# Side-chain changes in a nanobody modelled against an SMI1/KNR4 family protein

The target was an SMI1/KNR4 family protein from Pseudomonadota, and the sequence used may represent a single domain of it.

Target sequence: MCRAGRSEGYGAQQIVSTPLTATGVEELIAVHQSIINFGLSSDAVEDEWLANAENALNRKLPESYKWFLKRYAGGEVGGEEIYSIYGIPFESANGGDIVFHHLMNRKAGLLDDSKLVISETDLGEVFFFDYMNFKDGECSIYLRLPSGEHILYAENFYEFLGKRIVAHDS

The site consisted largely of loops, with contributions from short stretches of strand and helix. It combined acidic side chains (D43, E76 and E81), a glycine-rich segment from A73 to G75, the aromatic ring of Y86, and a loop running from A93 through N94 to G95 and G96. The binder was a nanobody (VHH) of 118 residues.

Starting nanobody sequence: QVQLVETGGGLVQAGGSLRLSCATSGFEFNRGSLGWYRQAPGKERELVASIFTSRRTEYADSVKGRFTISRDNAKNTISLEMNSLKPDDTAVYYCNIISRGGKGAQNWGQGTQVTVSS

Predicted complex (target, then binder):
Amino acid sequence: MCRAGRSEGYGAQQIVSTPLTATGVEELIAVHQSIINFGLSSDAVEDEWLANAENALNRKLPESYKWFLKRYAGGEVGGEEIYSIYGIPFESANGGDIVFHHLMNRKAGLLDDSKLVISETDLGEVFFFDYMNFKDGECSIYLRLPSGEHILYAENFYEFLGKRIVAHDS
Amino acid sequence: QVQLVETGGGLVQAGGSLRLSCATSGFEFNRGSLGWYRQAPGKERELVASIFTSRRTEYADSVKGRFTISRDNAKNTISLEMNSLKPDDTAVYYCNIISRGGKGAQNWGQGTQVTVSS
């Protein structure tokens, strides 16, 4: 992503800076409420369930993703679901629980264990944390196109969420 | 408190159809995922279909193309249309609500028996 070349009397192509912080993405959420369907922090899982999820996945959840779960519980951007943690035994959940979803794909033999799927579009696009790139408590998000090509989409969940909000702002 | 009541079960011949209904009350209908589970004798309870607050639905592989889940927000109900029924579909069917977040609020109905004769 780069700054827009532009300038004087009108915006030539201005690259909207994607937020990389909790504060930046909170501002985008606040001004885009018409496409947001999130919970409240009072709906959020207790820390026990974040730990249960990490134990079931045998890996740490990215800090920006845990922030989202604690602040908003989960939900949708433009009708696109972001998988969350329901706070019930994972085997009793459904495909909106990120751990249930991951475990069902593993059981079916459809999953590279290094990839944790967080959202899917109705166009067959799949967003996932790629744990081969886990560093300093964060994990890059890749986009798998229907063609099977993997593209680096975001450096962390803050950027991911910001990009999805802007994509649905059209 | 949250209540769920399943109706529409019964005995049907293989190849037949049934429509299950789940009347719900005592919760915010738009804040949780809703679904149908089933349990056959001697087996674990399994997910059959889910419908989310998004436009997304989800089905077990064994029922894809035969079953359709839907929701009616005006009546606070979810339904399961079951077509091309097979003896292997014989089970008690439970409707279920899972509240978003970590409250651990999963609520079940009492179930309705579906029996498919060969």
């Amino acid at each position: 992503m780069c700054r827009a070349g532009r300038s004087e009397g009108y915006g030539a192509q201005q690259i909207v800076s994607t937020p990389l912080t909790a504060t930046g993405v909170e501002e985008l959420i606040a001004v885009h409420q018409s496409i947001i369907n999130f919970g409240l922090s009072s709906d959020a899982v207790e820390d026990e369930w974040l730990a249960n999820a990490e134990n079931a996945l045998n890996r740490k959840l990215p800090e920006s993703y845990k922030w989202f779960l604690k602040r908003y519980a989960g939900g949708e951007v433009g009708g696109e679901e972001i998988y969350s943690i329901y706070g019930i035994p994972f085997e009793s959940a459904n495909g909106g629980d990120i751990v249930f979803h991951h475990l069902m794909n593993r059981k079916a033999g459809l999953l590279d264990d290094s990839k944790l799927v967080i959202s899917e579009t109705d166009l067959g696009e799949v967003f996932f944390f790629d744990y081969m790139n886990f560093k300093d408590g964060e994990c890059s998000i890749y986009l798998r196109l229907p063609s099977g090509e993997h593209i680096l989409y975001a450096e962390n969940f803050y950027e991911f969420l910001g990009k999805r909000i802007v994509a649905h702002d059209s | 408190q949250v209540q769920l009541v399943e109706t529409g079960g019964g005995l049907v011949q293989a190849g037949g159809s049934l429509r299950l209904s789940c009347a719900t009350s005592g919760f915010e209908f738009n804040r949780g995922s809703l679904g149908w589970y089933r349990q056959a004798p001697g087996k674990e309870r399994e997910l059959v279909a889910s419908i989310f607050t998004s436009r997304r639905t989800e089905y077990a592989d064994s029922v894809k193309g035969r079953f359709t889940i839907s929701r009616d927000n005006a009546k606070n109900t979810i339904s399961l249309e079951m077509n091309s029924l097979k003896p292997d579909d014989t089970a008690v069917y439970y409707c279920n609500i899972i509240s978003r977040g970590g409250k651990g609020a999963q609520n079940w109905g009492q179930g309705t028996q579906v029996t498919v004769s060969s």

Nothing here rests on a binding experiment: every structure and every effect is a prediction. Residues are numbered sequentially along each chain, without an antibody numbering scheme. Each candidate was made from, and compared with, the best design up to that point, called the incumbent. Changes always refer to the nanobody.

## CDR2 and the middle of CDR3

The change R56Y, in CDR2, gave a large predicted loss. In the starting design, nanobody R56 formed a salt bridge with target E81, whereas the tyrosine candidate could not be placed reliably on the target. Tyrosine can donate a hydrogen bond but lacks the charge and flexible reach of arginine, so removal of the ion pair was a plausible cause.

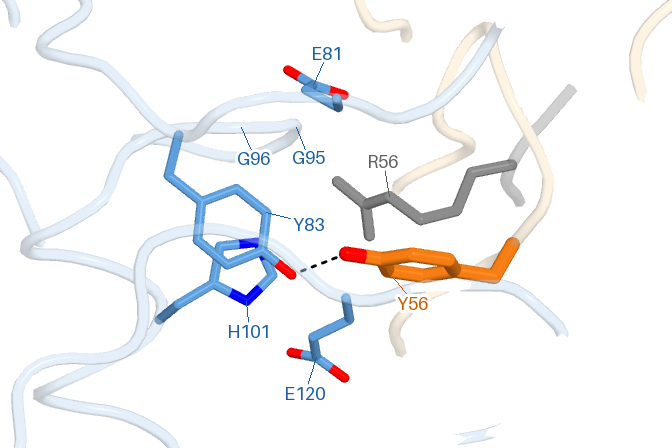
The R56Y change near target E81, Y83, G95 and G96, with the old side chain in gray, the new one in orange and target residues in blue. The close-ups each come from a single predicted structure, whose polar contacts are dashed; the text follows the consensus of the predictions, so the two can differ.

With F52M, also in CDR2, computed binding went down sharply. The phenylalanine had rested against target E81, N94 and G95, while methionine lay against E76 and E81 in a shifted pose. Nanobody S33 exchanged its hydrogen bond with target N94 for one with E76, and new bonds ran from the L47 backbone to target N94 and from R100 to target N37. However, the R56 salt bridge and the bond from nanobody E58 to the target G95 backbone were lost. A flexible chain probably could not supply the flat, rigid surface of the ring.

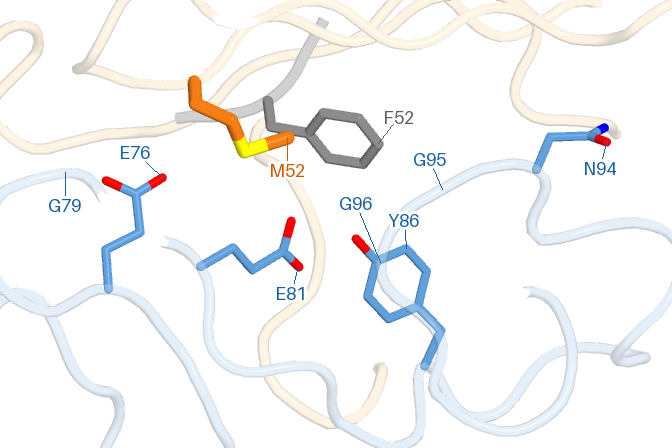
The F52M change with target E76, E81, N94 and G95.

G101S, in CDR3, greatly reduced predicted binding. The glycine had made only glancing contact with target D43, V45, A73, I85 and Y86, and the serine candidate had no dependable binding pose. Glycine may have been needed because space was tight, or because the loop used a backbone conformation that other residues adopt poorly.

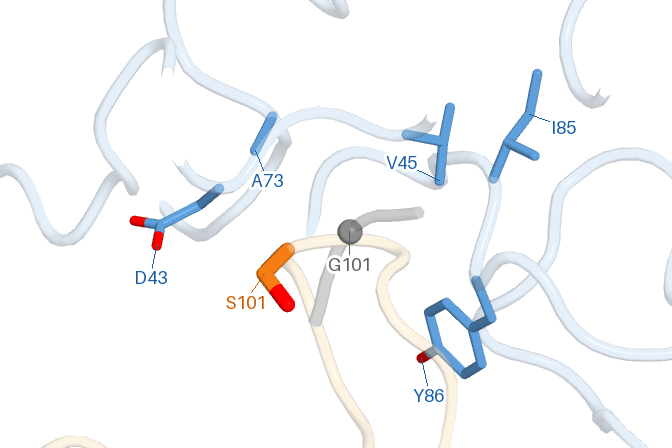
The G101S change among target D43, V45, A73, I85 and Y86.

A large predicted loss followed E58D in CDR2. Nanobody E58 had been hydrogen-bonded to the backbone of target G95, and with aspartate the modelled complex became uncertain. The change preserved the charge but removed a methylene group, which suggested that the carboxylate needed the full length of glutamate to reach its partner. The starting design remained the incumbent.

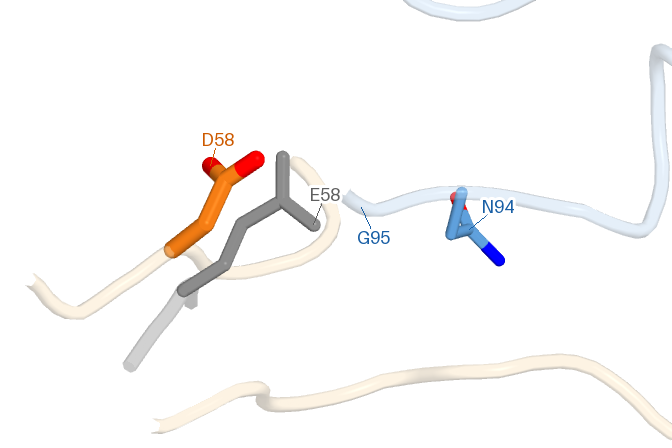
The E58D change beside target N94 and G95.

The paired CDR3 changes R100W/G102H produced a clear predicted gain. Nanobody R100 had lain against target G74, whereas tryptophan covered G39, A73, G74 and G75. Such small residues leave the backbone exposed, offering a surface well suited to a broad indole ring. At nanobody position 102, glycine had only skimmed target D43, V45, I85, Y86 and G87, while histidine formed a hydrogen bond to the D43 backbone. Either change, or both, could have supplied the gain. This candidate became the incumbent, and both changes were carried forward.

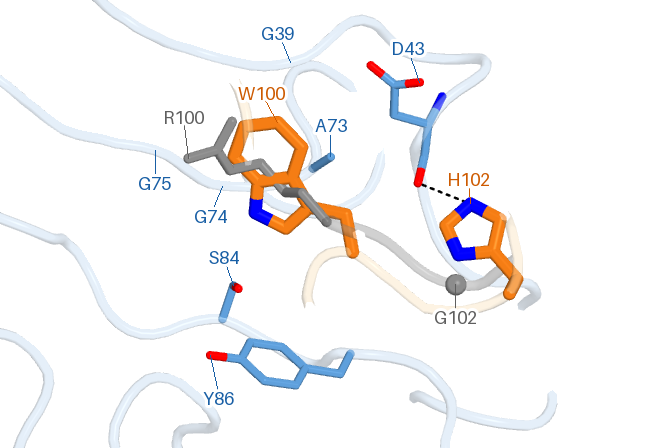
The R100W/G102H changes with target G39, D43, A73, G74, G75 and Y86.

## The surface around target Y86 and N94

Predicted binding was strongly reduced by F52I. In the incumbent, nanobody F52 contacted target E81 and N94; isoleucine contacted E81 and G95, and the pose moved. New contacts joined nanobody L47 to target N94, T53 to E76 and I98 to I88, while nanobody S99 parted from target Y86. Isoleucine kept the hydrophobic character, but its branched shape was apparently a poor substitute for a planar ring.

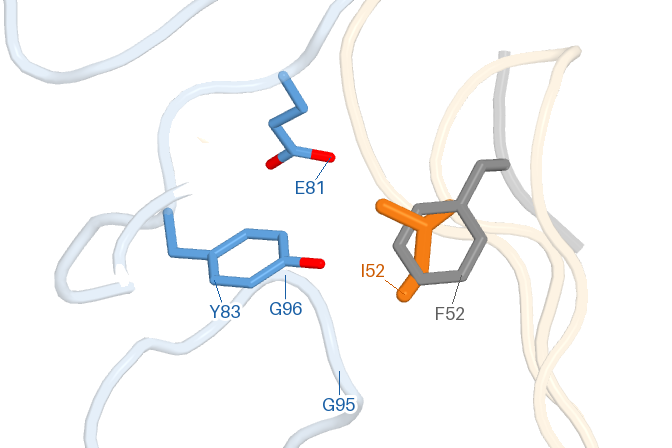
The F52I change near target E81, Y83, G95 and G96, with the old binder superposed on the new pose.

For I98Q, at the base of CDR3, computed binding went down. Glutamine retained the contact that isoleucine had made with target Y86 and added a hydrogen bond to target N94, although nanobody S99 again left Y86. The new bond may not have repaid the cost of removing water from a polar group beside the aromatic ring.

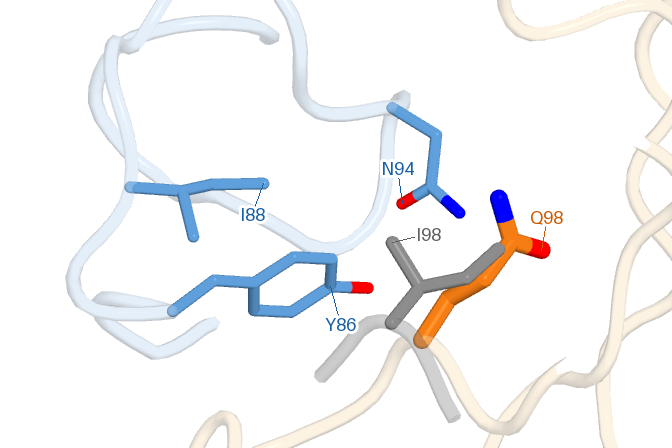
The I98Q change with target Y86, I88 and N94.

I98H gave a predicted loss. Histidine touched target I88 as well as Y86 and formed a hydrogen bond to the target S92 backbone. Nanobody S33 gained a bond to target Y86, framework Y37 gained one to the target A93 backbone, and L47 met target N94, while the S99 contact with Y86 disappeared. As with glutamine, added hydrogen bonding brought no benefit, consistent with a preference for a compact nonpolar side chain here.

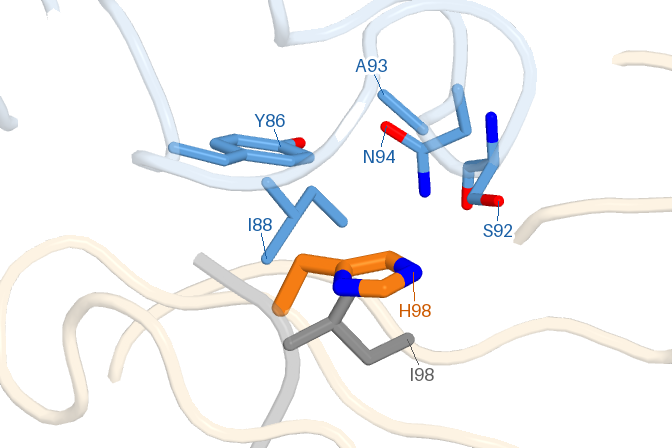
The I98H change with target Y86, I88, S92, A93 and N94.

Under F52Y, computed binding fell steeply. The phenylalanine had contacted target E81 and N94, but the tyrosine candidate yielded no trustworthy arrangement of the complex. Since the two residues differ only by a hydroxyl group, aromatic character alone was insufficient. The tip of the ring may have had no room for a polar addition.

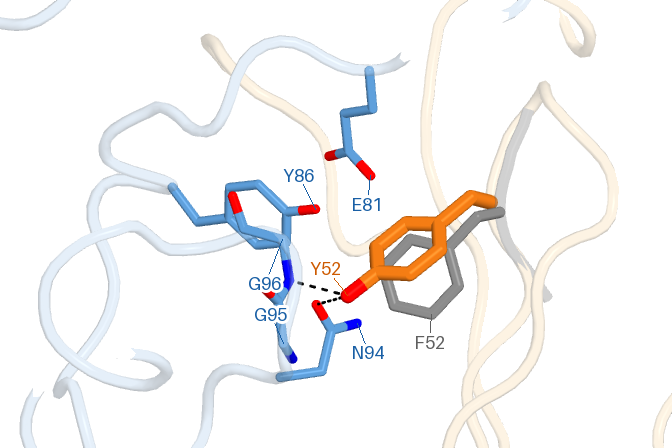
The F52Y change near target E81, Y86, N94, G95 and G96.

The CDR1 change S33P resulted in a large predicted loss. Serine, hydrogen-bonded to target N94 in the starting design, only brushed Y86 and N94 in the incumbent; with proline, the nanobody could not be positioned with confidence. Those light contacts explained little. Proline removes a backbone hydrogen-bond donor and restricts the chain, so it may have distorted the end of CDR1. The R100W/G102H design remained the incumbent.

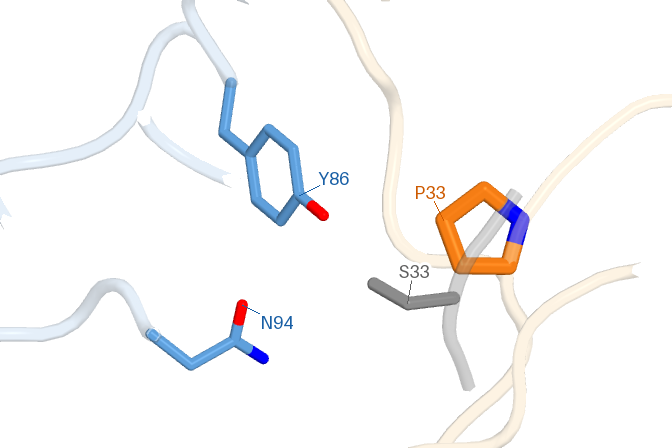
The S33P change beside target Y86 and N94.

## The interface rim and its central contacts

Predicted binding was reduced by N30Y/H102V, which altered CDR1 and CDR3 together. The backbone of nanobody N30 had been hydrogen-bonded to target N37, and H102 to the target D43 backbone, but neither replacement kept a consistent contact. Nanobody I98 reached target I88 and W100 reached Y86, while the bond from S50 to target N94 and the S99 contact with Y86 were lost. Valine cannot form side-chain hydrogen bonds, and tyrosine may have displaced the CDR1 backbone, but their effects could not be separated.

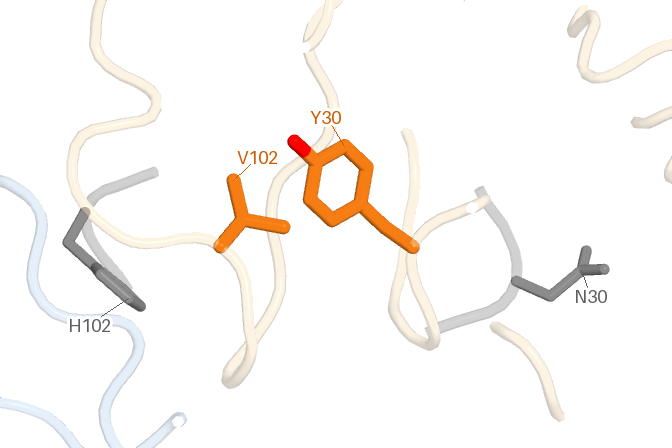
The N30Y/H102V changes, with the old binder superposed on the new pose and no target residue near enough to be drawn.

F52L led to a large predicted loss. Where phenylalanine had sat against target E81 and N94, leucine only grazed E81, N94 and G96. Nanobody L47 gained contact with target N94, but the salt bridge from R56 to target E81 and the S99 contact with Y86 disappeared. Taken with methionine, isoleucine and tyrosine, this suggested that position 52 required the particular shape and nonpolar edge of a phenyl ring.

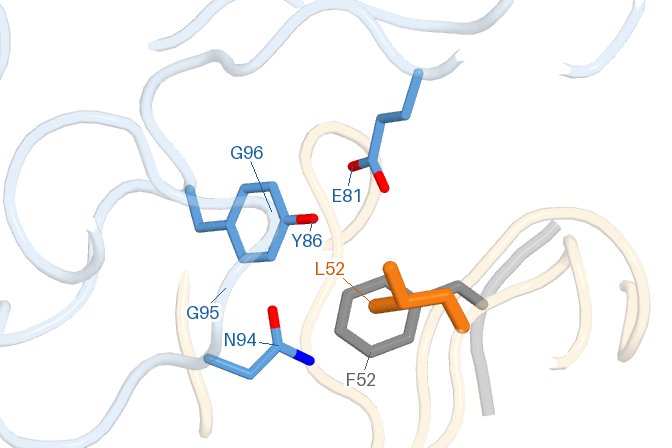
The F52L change near target E81, Y86, N94, G95 and G96.

Q106D, near the end of CDR3, led to a large predicted gain. Neither glutamine nor aspartate made a persistent contact with the target. Elsewhere, nanobody I98 gained contact with target A93, and S99 lost contact with target Y86. These small differences did not explain the result; an indirect effect on the conformation of CDR3 was possible but unproven. The candidate became the incumbent, carrying R100W/G102H/Q106D.

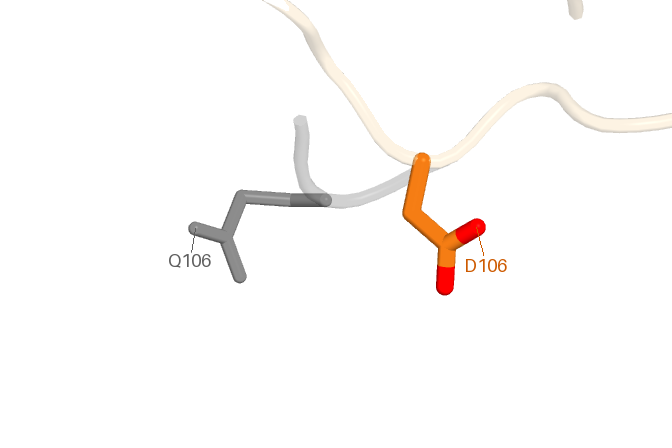
The Q106D change, with no target residue close enough to be shown.

Computed binding went down substantially with I98F/W100F in CDR3. Nanobody I98 had contacted target Y86, A93 and N94, and phenylalanine traded A93 for I88. At position 100, the smaller ring retained target G39 and A73 to G75 and added N37, but no longer reached Y86. Nanobody S33 and Y37 gained hydrogen bonds to target Y86 and the A93 backbone, respectively, and L47 met target N94. Against this, the bonds from the nanobody N30 backbone to target N37, from S50 to N94 and from K103 to the A44 backbone were lost. Extra bulk at 98, reduced coverage at 100, or both may have unsettled the fit.

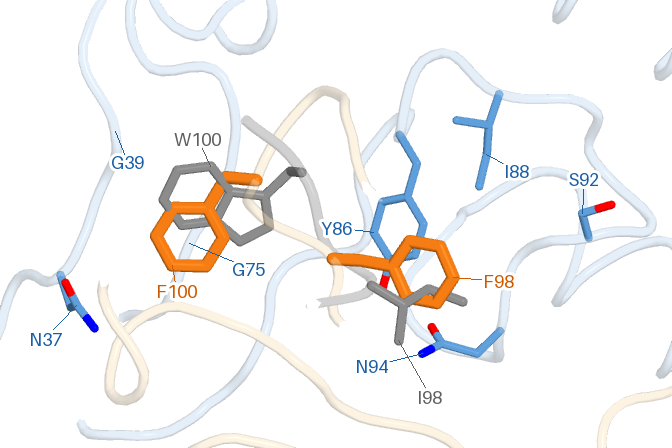
The I98F/W100F changes with target N37, G39, G75, Y86, I88 and N94.

With R31Y in CDR1, predicted binding was markedly reduced. Arginine had formed a salt bridge with target D43 and a hydrogen bond to the target F38 backbone, whereas tyrosine held no lasting contact. The pose shifted, and nanobody N30 and K103 lost their bonds to target N37 and A44. The long, charged side chain probably anchored this edge of the interface. The incumbent was retained.

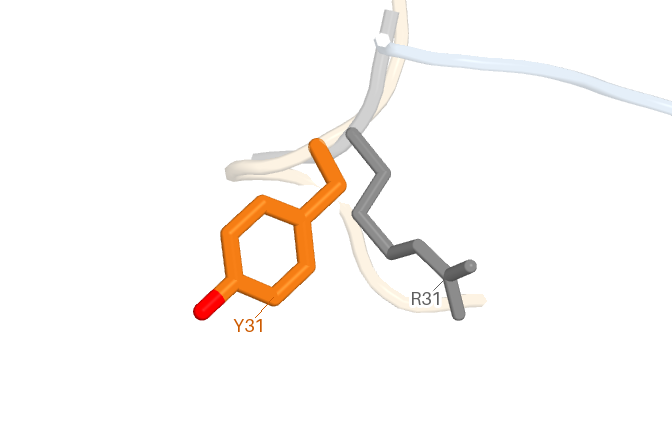
The R31Y change, with the old binder superposed on the new pose and no target residue within drawing range.

## The resulting interface

The best design overall carried R100W/G102H/Q106D. Its predicted binding was greatly improved over that of the starting nanobody, and its interface was modelled with confidence.

Final nanobody sequence: QVQLVETGGGLVQAGGSLRLSCATSGFEFNRGSLGWYRQAPGKERELVASIFTSRRTEYADSVKGRFTISRDNAKNTISLEMNSLKPDDTAVYYCNIISWGHKGADNWGQGTQVTVSS

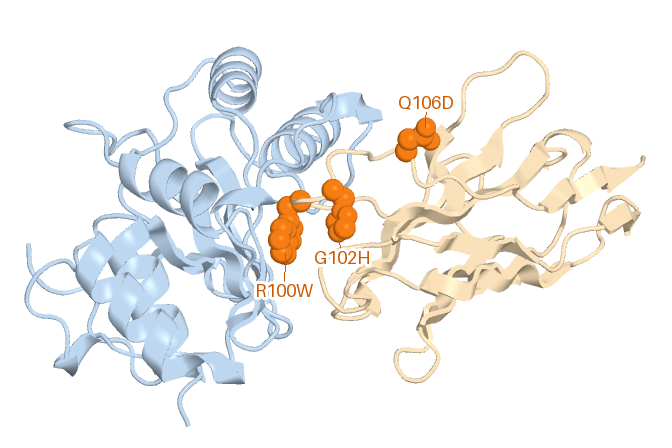
The whole final complex, with the target in pale blue, the binder in pale orange and the side chains that differ from the start as orange spheres.

The predictions favored arginines at nanobody positions 31 and 56, facing target D43 and E81, and a glutamate at 58 long enough to reach the target G95 backbone. At the centre, they favored phenylalanine at 52 against target E81 and N94 to G96, and compact, nonpolar isoleucine at 98 against Y86, A93 and N94. Small hydroxyl-bearing residues completed this region, with nanobody S33 and S50 bonded to target N94 and T53 to E76, although the latter two positions were never varied.

In CDR3, the favored arrangement placed tryptophan at 100 across target G39, A73 to G75 and Y86, kept glycine at 101, and had the unvaried K103 beside target A44 and V45. Tryptophan was never tested apart from H102, whose hydrogen bond was not evident in the final model. Aspartate at 106 was strongly favored despite making no steady contact.

The predictions argued against tyrosine in place of either salt-bridging arginine, a shorter acid at 58, proline at 33, serine at 101, polar residues at 98 and every tested substitute for F52. Preserving charge pairing and side-chain shape appeared to matter more than adding hydrogen bonds.